Point mutations in an antibody Fv against a Pseudomonas DUF3892 domain-containing protein

Target sequence: MRVKRTLETDQFEAQSDLGKIYTIIEETQQTGSTSKGTTEWEDGAKSYRIVDNGYANRLSETTFHNSRTGETLIRSLRD

Starting Fv: VH: QVQLVQSGAEVKKPGASVKVSCKAFGYNFLFSVIHWVRQAPGQGLEWVGWIVIIDGATNYAQKFQGRVTMTRDTSISTAYMELSRLRSDDTAVYYCARIGSGPVGLSIWGQGTMVTVSS VL: DIQMTQSPSSVSASVGDRVTIACRASESIGDELNWYQQRPGKAPQLLIYAADNLASGVPSRFSGSGSGTDFTLTINSLQPEDFATYYCQQSDPFRSTFGGGTKLEIK

Co-folded model of the target and the binder:
């Protein structure tokens, strides 16, 4: 049996050139296969939602493009 | 004032390479994606590719895969585009451009660099 | 790569006319479409971003519309300074592609 779900798999901040901070939520599509009463999940496509600002395109490990505003956003480093 | 200033005109023979520079002023260079766009005489605009400045990731138009290399030197706020195995149909003005802060529609363009490829 | 097809390739018009330029994408691009104006000997300048938003300083006689695959730039009362070449561009940075251009000439 195959089932699908979307999980929020990460959350981080990213900053525009002018210093505005956005919260980005990584959403991962997963496909589950159920066998012997156990579901095994595989990760699929990722999308990046900007809280209160639509979706971003990921350009690289560090850099996102806000398609509604056109801003370049740099992911904040984690400690 | 935000601006992009490009290196001067170049004349090359077929088979050579050219490296065009694009120096950024007036903003934090690390927060940019530099696009390269060319325009042959009397022709339209053709996207060549982009480079993400902070980490150096690149994306090239399929037509230029294998012949173009985009790099940057963050210590002097400069991006580069190198095109190899030049042909006469590579004759064009080469522009660097960035998406300005805020909406993607606020673009900032360099003045263009004429590259002439002739025998 | 996405193909961007502009029509017409050129247009002759008079000051005061209304001009419409079309741009078609080979697959859906949502509203990720920019319009540029290029005057002879100059770098392009942004007119419209995200299909229908005027860039800073662009006169209100310019407007954009469309979504998906079919987009339109309209100039509602042509002025002498509007005689230039216009380009559409898919604004998706992964697959950025320009249309072939539309040259707007004075009749």
């Amino acid at each position: 049996m195959r089932v699908k779900r979307t999980l929020e798999t990460d959350q981080f901040e990213a900053q525009s050139d002018l210093g505005k901070i956005y919260t980005i939520i990584e959403e991962t599509q997963q496909t589950g296969s159920t066998s012997k009463g156990t579901t095994e999940w595989e990760d699929g496509a990722k999308s990046y939602r900007i809280v209160d600002n639509g979706y971003a395109n990921r350009l690289s490990e560090t850099t996102f493009h806000n398609s509604r505003t056109g801003e370049t956003l740099i992911r904040s480093l984690r400690d | 004032q935000v601006q992009l200033v490009q290196s001067g005109a170049e004349v090359k023979k077929p088979g050579a390479s050219v490296k065009v520079s694009c120096k950024a002023f007036g903003y934090n260079f690390l927060f940019s994606v530099i696009h390269w766009v060319r325009q042959a005489p009397g022709q339209g605009l053709e996207w060549v590719g982009w480079i993400v400045i902070i980490d150096g990731a690149t994306n090239y138009a399929q037509k230029f895969q294998g012949r173009v290399t985009m790099t940057r030197d963050t210590s002097i706020s400069t991006a580069y585009m190198e095109l190899s195995r030049l042909r006469s149909d590579d004759t064009a003005v080469y522009y660097c451009a960035r998406i300005g802060s805020g909406p993607v529609g606020l673009s900032i363009w360099g003045q263009g660099t004429m590259v002439t490829v002739s025998s | 790569d996405i193909q961007m097809t502009q029509s017409p390739s050129s247009v002759s018009a008079s000051v005061g006319d209304r001009v419409t330029i079309a741009c078609r994408a080979s697959e859906s691009i949502g509203d990720e479409l920019n319009w540029y104006q290029q005057r002879p000997g100059k770098a392009p300048q942004l007119l419209i971003y995200a299909a229908d938003n005027l860039a800073s300083g662009v006169p209100s006689r310019f407007s954009g519309s469309g979504s998906g695959t079919d987009f339109t730039l309209t100039i509602n009362s042509l002025q002498p300074e509007d005689f230039a070449t216009y380009y559409c561009q898919q604004s998706d940075p992964f697959r950025s592609t320009f249309g072939g251009g539309t040259k707007l000439e004075i009749k």

The site on the DUF3892 protein was formed by strands and loops around Gln15 to Asp17 and between Tyr55 and Ile74. Binder residues are labelled HC (heavy chain) or LC (light chain), target residues carry no chain label, and numbering is sequential along each chain. All structures, and all verdicts on how a mutation affected binding, were computed rather than measured.

In the starting design, HC Trp50, HC Val52, LC Pro93 and LC Phe94 gathered around target Leu59. HC Phe31 lay across Gln15 to Asp17 and shared Ile74 with HC Ile54. HC Asp55 hydrogen-bonded to Ser60 and Thr62, while target Asp17 formed a salt bridge with HC Arg98 and a hydrogen bond with HC Ser101.

1. HC Ala57→Thr changed a CDR-H2 residue that grazed Ser60. Predicted binding was essentially unchanged, and the starting design remained the incumbent. Threonine packed against Ser60, but both polar links to Asp17 and the LC Pro93 contact with His65 were lost, perhaps offsetting the gain.

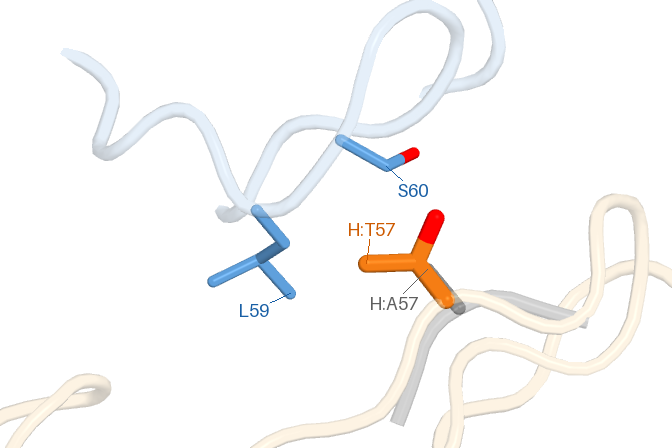
HC Ala57→Thr beside Leu59 and Ser60, with the old side chain gray, the new one orange and target residues blue. Each close-up shows one of several predicted models, with close polar atoms joined by dashes; some don't hold up in repeat predictions, and the text doesn't count them.

2. HC Val33→Tyr enlarged a CDR-H1 residue that only brushed Leu59, Thr63 and Thr72. Predicted affinity was higher, and this mutant became the incumbent. Tyrosine packed against Leu59, although LC Phe94 lost its contact with Asn57. The ring probably covered hydrophobic surface that valine was too short to reach.

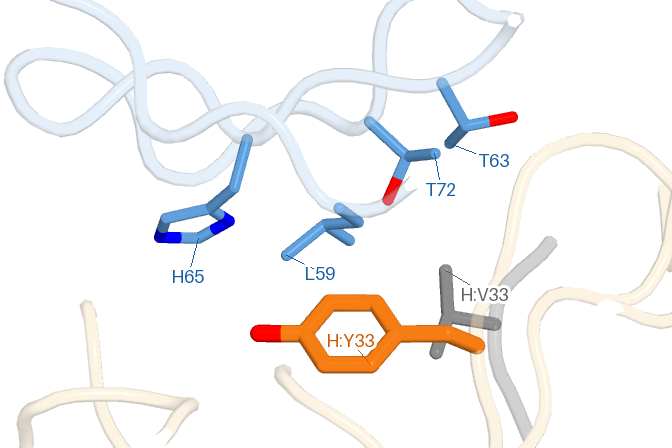
HC Val33→Tyr with target Leu59, Thr63, His65 and Thr72.

3. HC Phe31→Leu removed the CDR-H1 ring resting on Ser16, Asp17 and Ile74. The modelled interaction got much weaker, and phenylalanine was kept. The mutant could not be placed reliably on the target, suggesting that a broad, flat side chain was needed to span those residues.

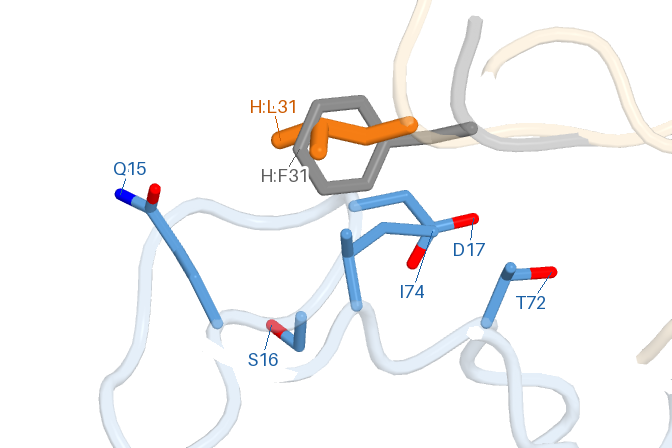
HC Phe31→Leu with target Gln15, Ser16, Asp17, Thr72 and Ile74.

4. HC Ser32→Asn altered the next CDR-H1 residue, which lightly touched Thr72. Predicted binding was sharply reduced, so serine stayed. No dependable binding pose emerged. With so little direct contact to lose, the larger amide may have disturbed the loop between HC Phe31 and HC Tyr33.

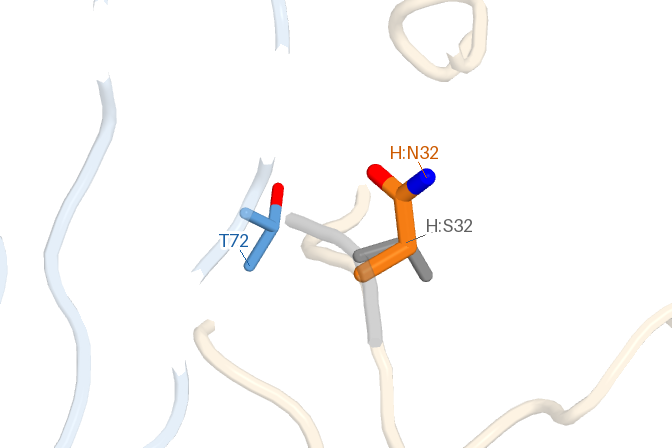
HC Ser32→Asn near target Thr72.

5. HC Pro103→Ala replaced a CDR-H3 proline in marginal contact with Gly70. The modelled interaction got stronger, and the mutation joined HC Tyr33 in the incumbent. Alanine only skimmed Thr69 and Gly70, which hardly explained the gain. Removing proline's ring frees the backbone and restores its NH, either of which may have helped the loop settle.

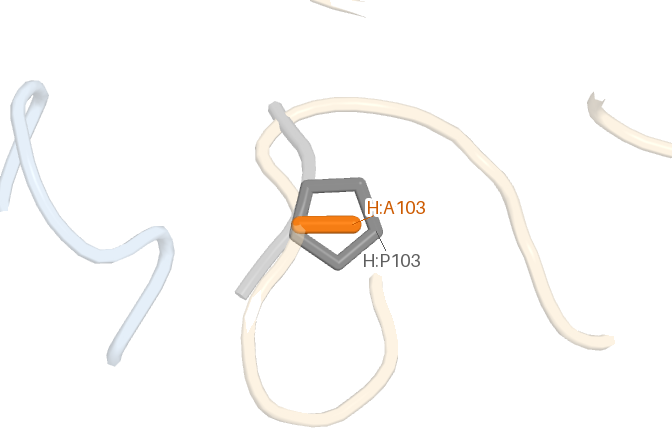
HC Pro103→Ala, with no target residue close enough to be drawn.

6. HC Tyr33→His put a smaller ring in place of the one packed against Leu59. Predicted affinity was far lower, and tyrosine was retained. Histidine still met Leu59, so the contacts alone did not account for the drop. Its more polar ring was plausibly a poorer cover for leucine.

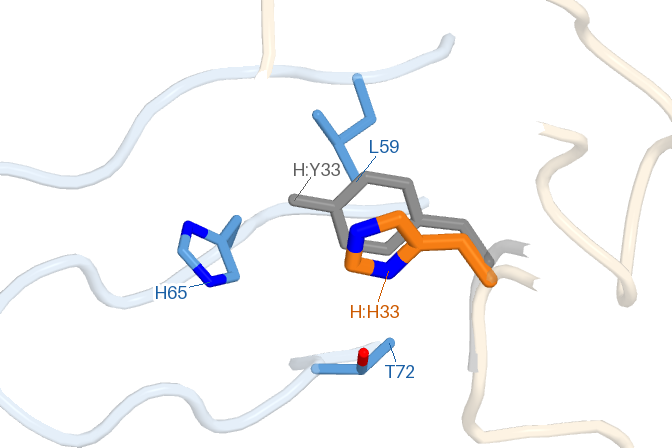
HC Tyr33→His with target Leu59, His65 and Thr72.

7. HC Ser32→Asp introduced a negative charge where serine grazed Thr72. Predicted binding was reduced, leaving the incumbent in place. Aspartate kept the same faint contact, and HC Tyr33 gained packing against His65. A larger, charged group may have fitted poorly within the loop.

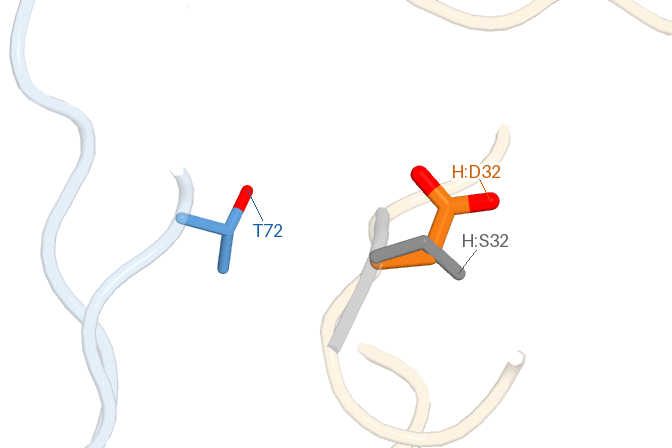
HC Ser32→Asp near target Thr72.

8. HC Leu30→Val shortened a CDR-H1 side chain that just reached Ile74. The modelled interaction stayed about as strong, and the mutation was not carried forward. Valine touched Ile74 just as lightly, and HC Tyr33 again picked up His65. The position appeared peripheral enough to accept either aliphatic residue.

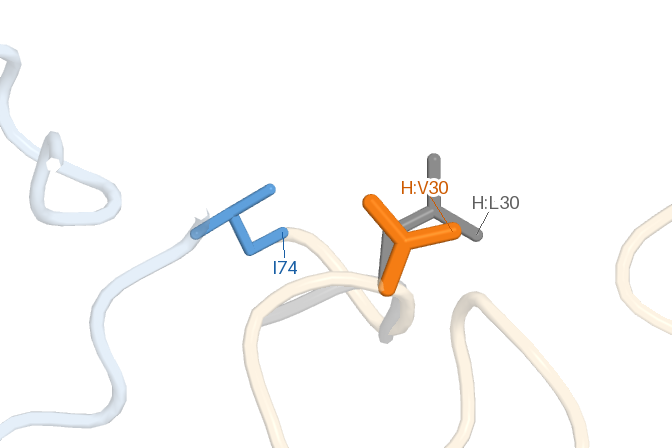
HC Leu30→Val near target Ile74.

9. HC Tyr33→Asn exchanged the ring on Leu59 for a short amide. Predicted affinity was much lower, and the mutant was dropped. Its position on the target was uncertain. Together with valine and histidine, this pointed to a preference for a large aromatic surface here.

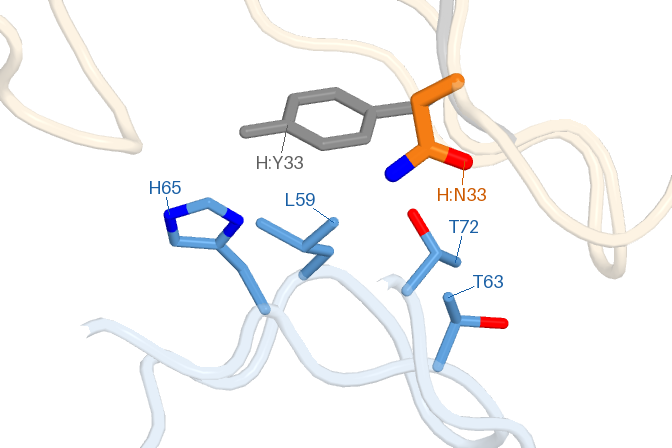
HC Tyr33→Asn, laid onto the earlier design's pose, with target Leu59, Thr63, His65 and Thr72.

10. HC Trp50→Glu substituted an acid for the CDR-H2 indole lying against Leu59. Predicted binding was greatly reduced, so tryptophan stayed. The complex had no reliable arrangement. A carboxylate is costly to bury beside leucine, and the missing indole probably left a gap as well.

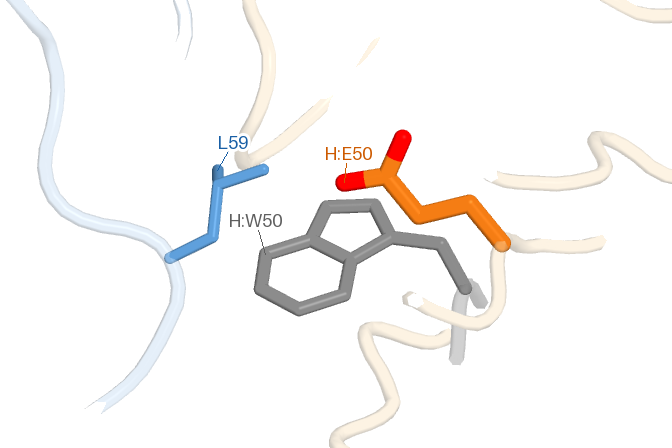
HC Trp50→Glu beside target Leu59.

11. HC Ser32→Thr added a methyl group to the serine that brushed Thr72. The modelled interaction got far weaker, and the incumbent stood. Threonine still brushed Thr72 and HC Tyr33 gained His65, so the contacts offered no explanation. Because the hydroxyl was preserved, added bulk near the backbone was the likelier cause.

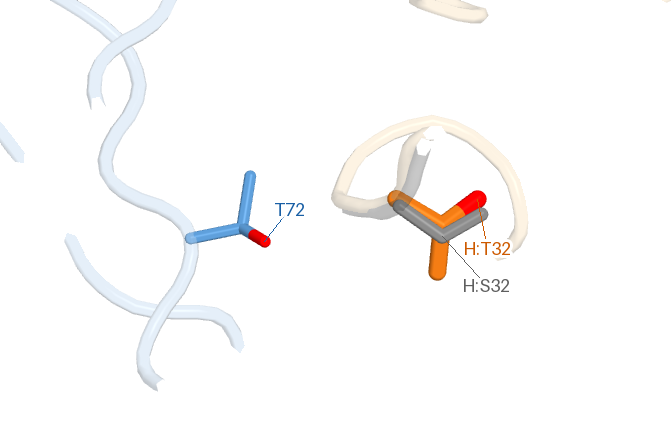
HC Ser32→Thr near target Thr72.

12. HC Ile99→Leu moved the branch point of a CDR-H3 side chain packed against His65 and Gly70. Predicted affinity was lower, and isoleucine was kept. Leucine held His65, now also contacted by HC Tyr33, but lost Gly70. Isoleucine's shape seemingly fitted better against the backbone that glycine leaves exposed.

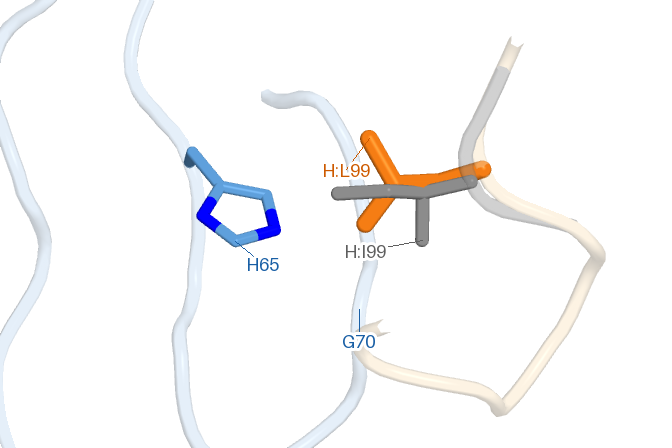
HC Ile99→Leu with target His65 and Gly70.

13. HC Ser32→Gln placed a long amide at the position grazing Thr72. Predicted binding was heavily reduced, and serine remained. Glutamine found no stable target contact, and HC Ile99 lost Gly70 while HC Tyr33 gained His65. Asparagine, aspartate, threonine and glutamine are all larger than serine, so limited room was a plausible common explanation.

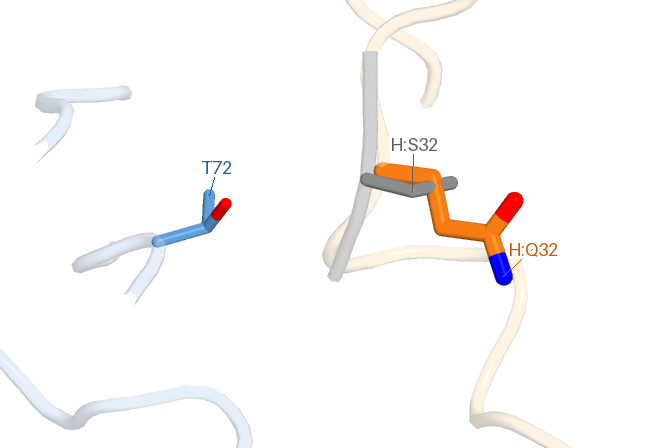
HC Ser32→Gln with target Thr72.

14. HC Trp50→Thr swapped the indole on Leu59 for a small, neutral side chain. With far lower predicted affinity, the mutant was set aside. Like the glutamate mutant, it gave no trustworthy pose, which suggested that losing the large ring was damaging even without an added charge.

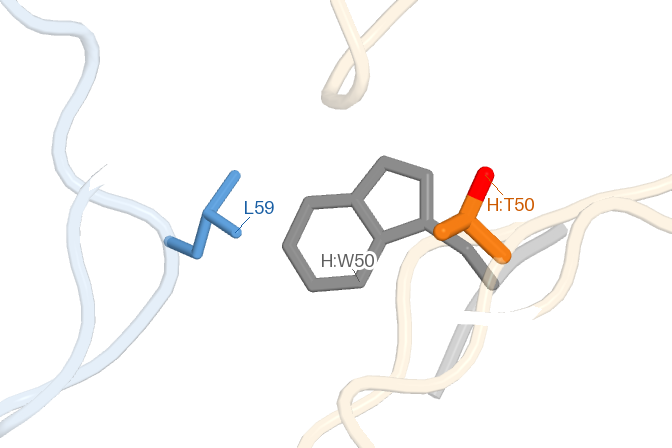
HC Trp50→Thr beside target Leu59.

15. HC Gly102→Tyr added a ring at a CDR-H3 position that lightly touched Thr69. The modelled interaction got much weaker, so glycine stayed. Tyrosine did pack against Leu18, but the loop may have needed glycine's small size or backbone freedom to lie alongside Thr69.

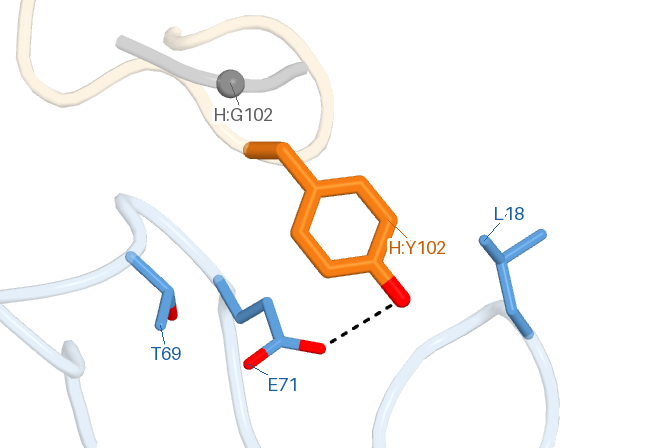
HC Gly102→Tyr with target Leu18, Thr69 and Glu71.

16. HC Val104→Thr introduced a hydroxyl where CDR-H3 skimmed Ser67, Arg68, Thr69 and Gly70. Predicted affinity was about the same, and the incumbent was retained. Threonine packed against Arg68, and HC Tyr33 against His65. Its similarity in shape to valine probably left the loop much as it was.

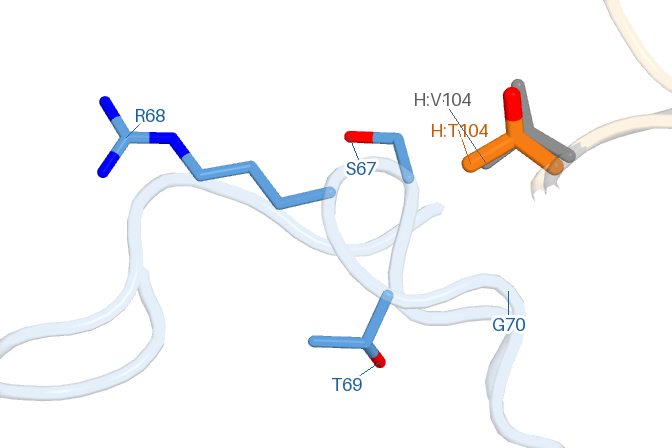
HC Val104→Thr with target Ser67, Arg68, Thr69 and Gly70.

17. HC Val52→Ser changed a CDR-H2 residue nestled against Leu59 and Thr63. Predicted binding was severely reduced, and valine was kept. No convincing bound structure was found. The smaller, polar serine presumably opened the hydrophobic cluster around Leu59.

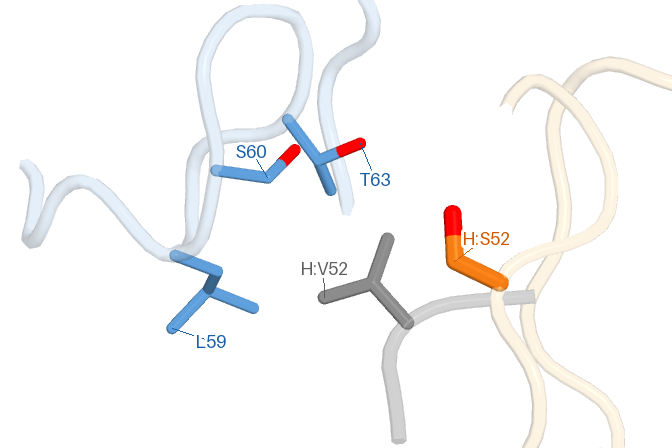
HC Val52→Ser with target Leu59, Ser60 and Thr63.

18. HC Val104→Pro constrained the backbone at the position in loose contact with Ser67 to Gly70. Predicted binding was improved, making this mutant the incumbent. Proline packed against Ser67 and Arg68, HC Ala103 formed a backbone-to-backbone hydrogen bond with Thr69, and HC Tyr33 both packed against and hydrogen-bonded to His65. Proline may have held CDR-H3 in a shape matching the target loop, which valine and threonine did not enforce.

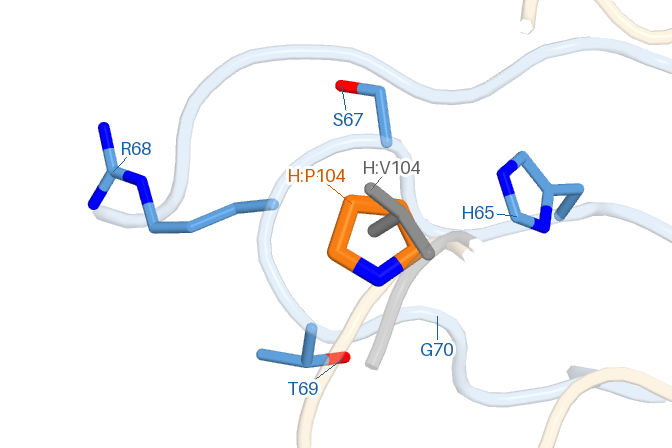
HC Val104→Pro with target His65, Ser67, Arg68, Thr69 and Gly70.

The best design combined HC Val33→Tyr, HC Pro103→Ala and HC Val104→Pro. Its predicted binding was greatly improved over the start, and its interface was modelled with moderate confidence.

Final Fv: VH: QVQLVQSGAEVKKPGASVKVSCKAFGYNFLFSYIHWVRQAPGQGLEWVGWIVIIDGATNYAQKFQGRVTMTRDTSISTAYMELSRLRSDDTAVYYCARIGSGAPGLSIWGQGTMVTVSS VL: DIQMTQSPSSVSASVGDRVTIACRASESIGDELNWYQQRPGKAPQLLIYAADNLASGVPSRFSGSGSGTDFTLTINSLQPEDFATYYCQQSDPFRSTFGGGTKLEIK

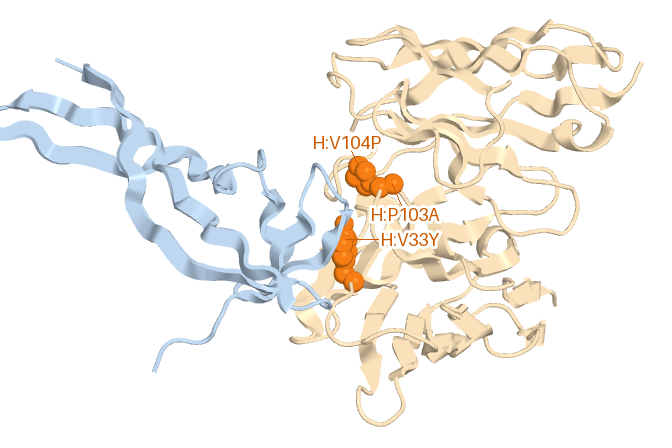
The final complex, with the target pale blue, the binder pale orange and side chains that differ from the start as orange spheres.

The predictions favored a binder that enclosed target Leu59 with large aromatics at HC 33 and HC 50 and a nonpolar valine at HC 52. They also favored the flat ring of HC Phe31 across Ser16, Asp17 and Ile74, and isoleucine over leucine at HC 99 against Gly70. LC Pro93 and LC Phe94 completed the Leu59 cluster, and HC Asp55 kept its hydrogen bonds to Ser60 and Thr62, but these three were never varied.

Along Ser67 to Gly70, the preferred partner was a compact Gly-Ala-Pro stretch at HC 102 to 104, which offered backbone hydrogen bonds to Thr69 and a proline ring to Ser67 and Arg68. Modest substitutions at HC 30 and HC 57 made little predicted difference. The predictions argued against enlarging HC Ser32, putting a bulky ring at HC Gly102, or placing smaller, more polar side chains around Leu59.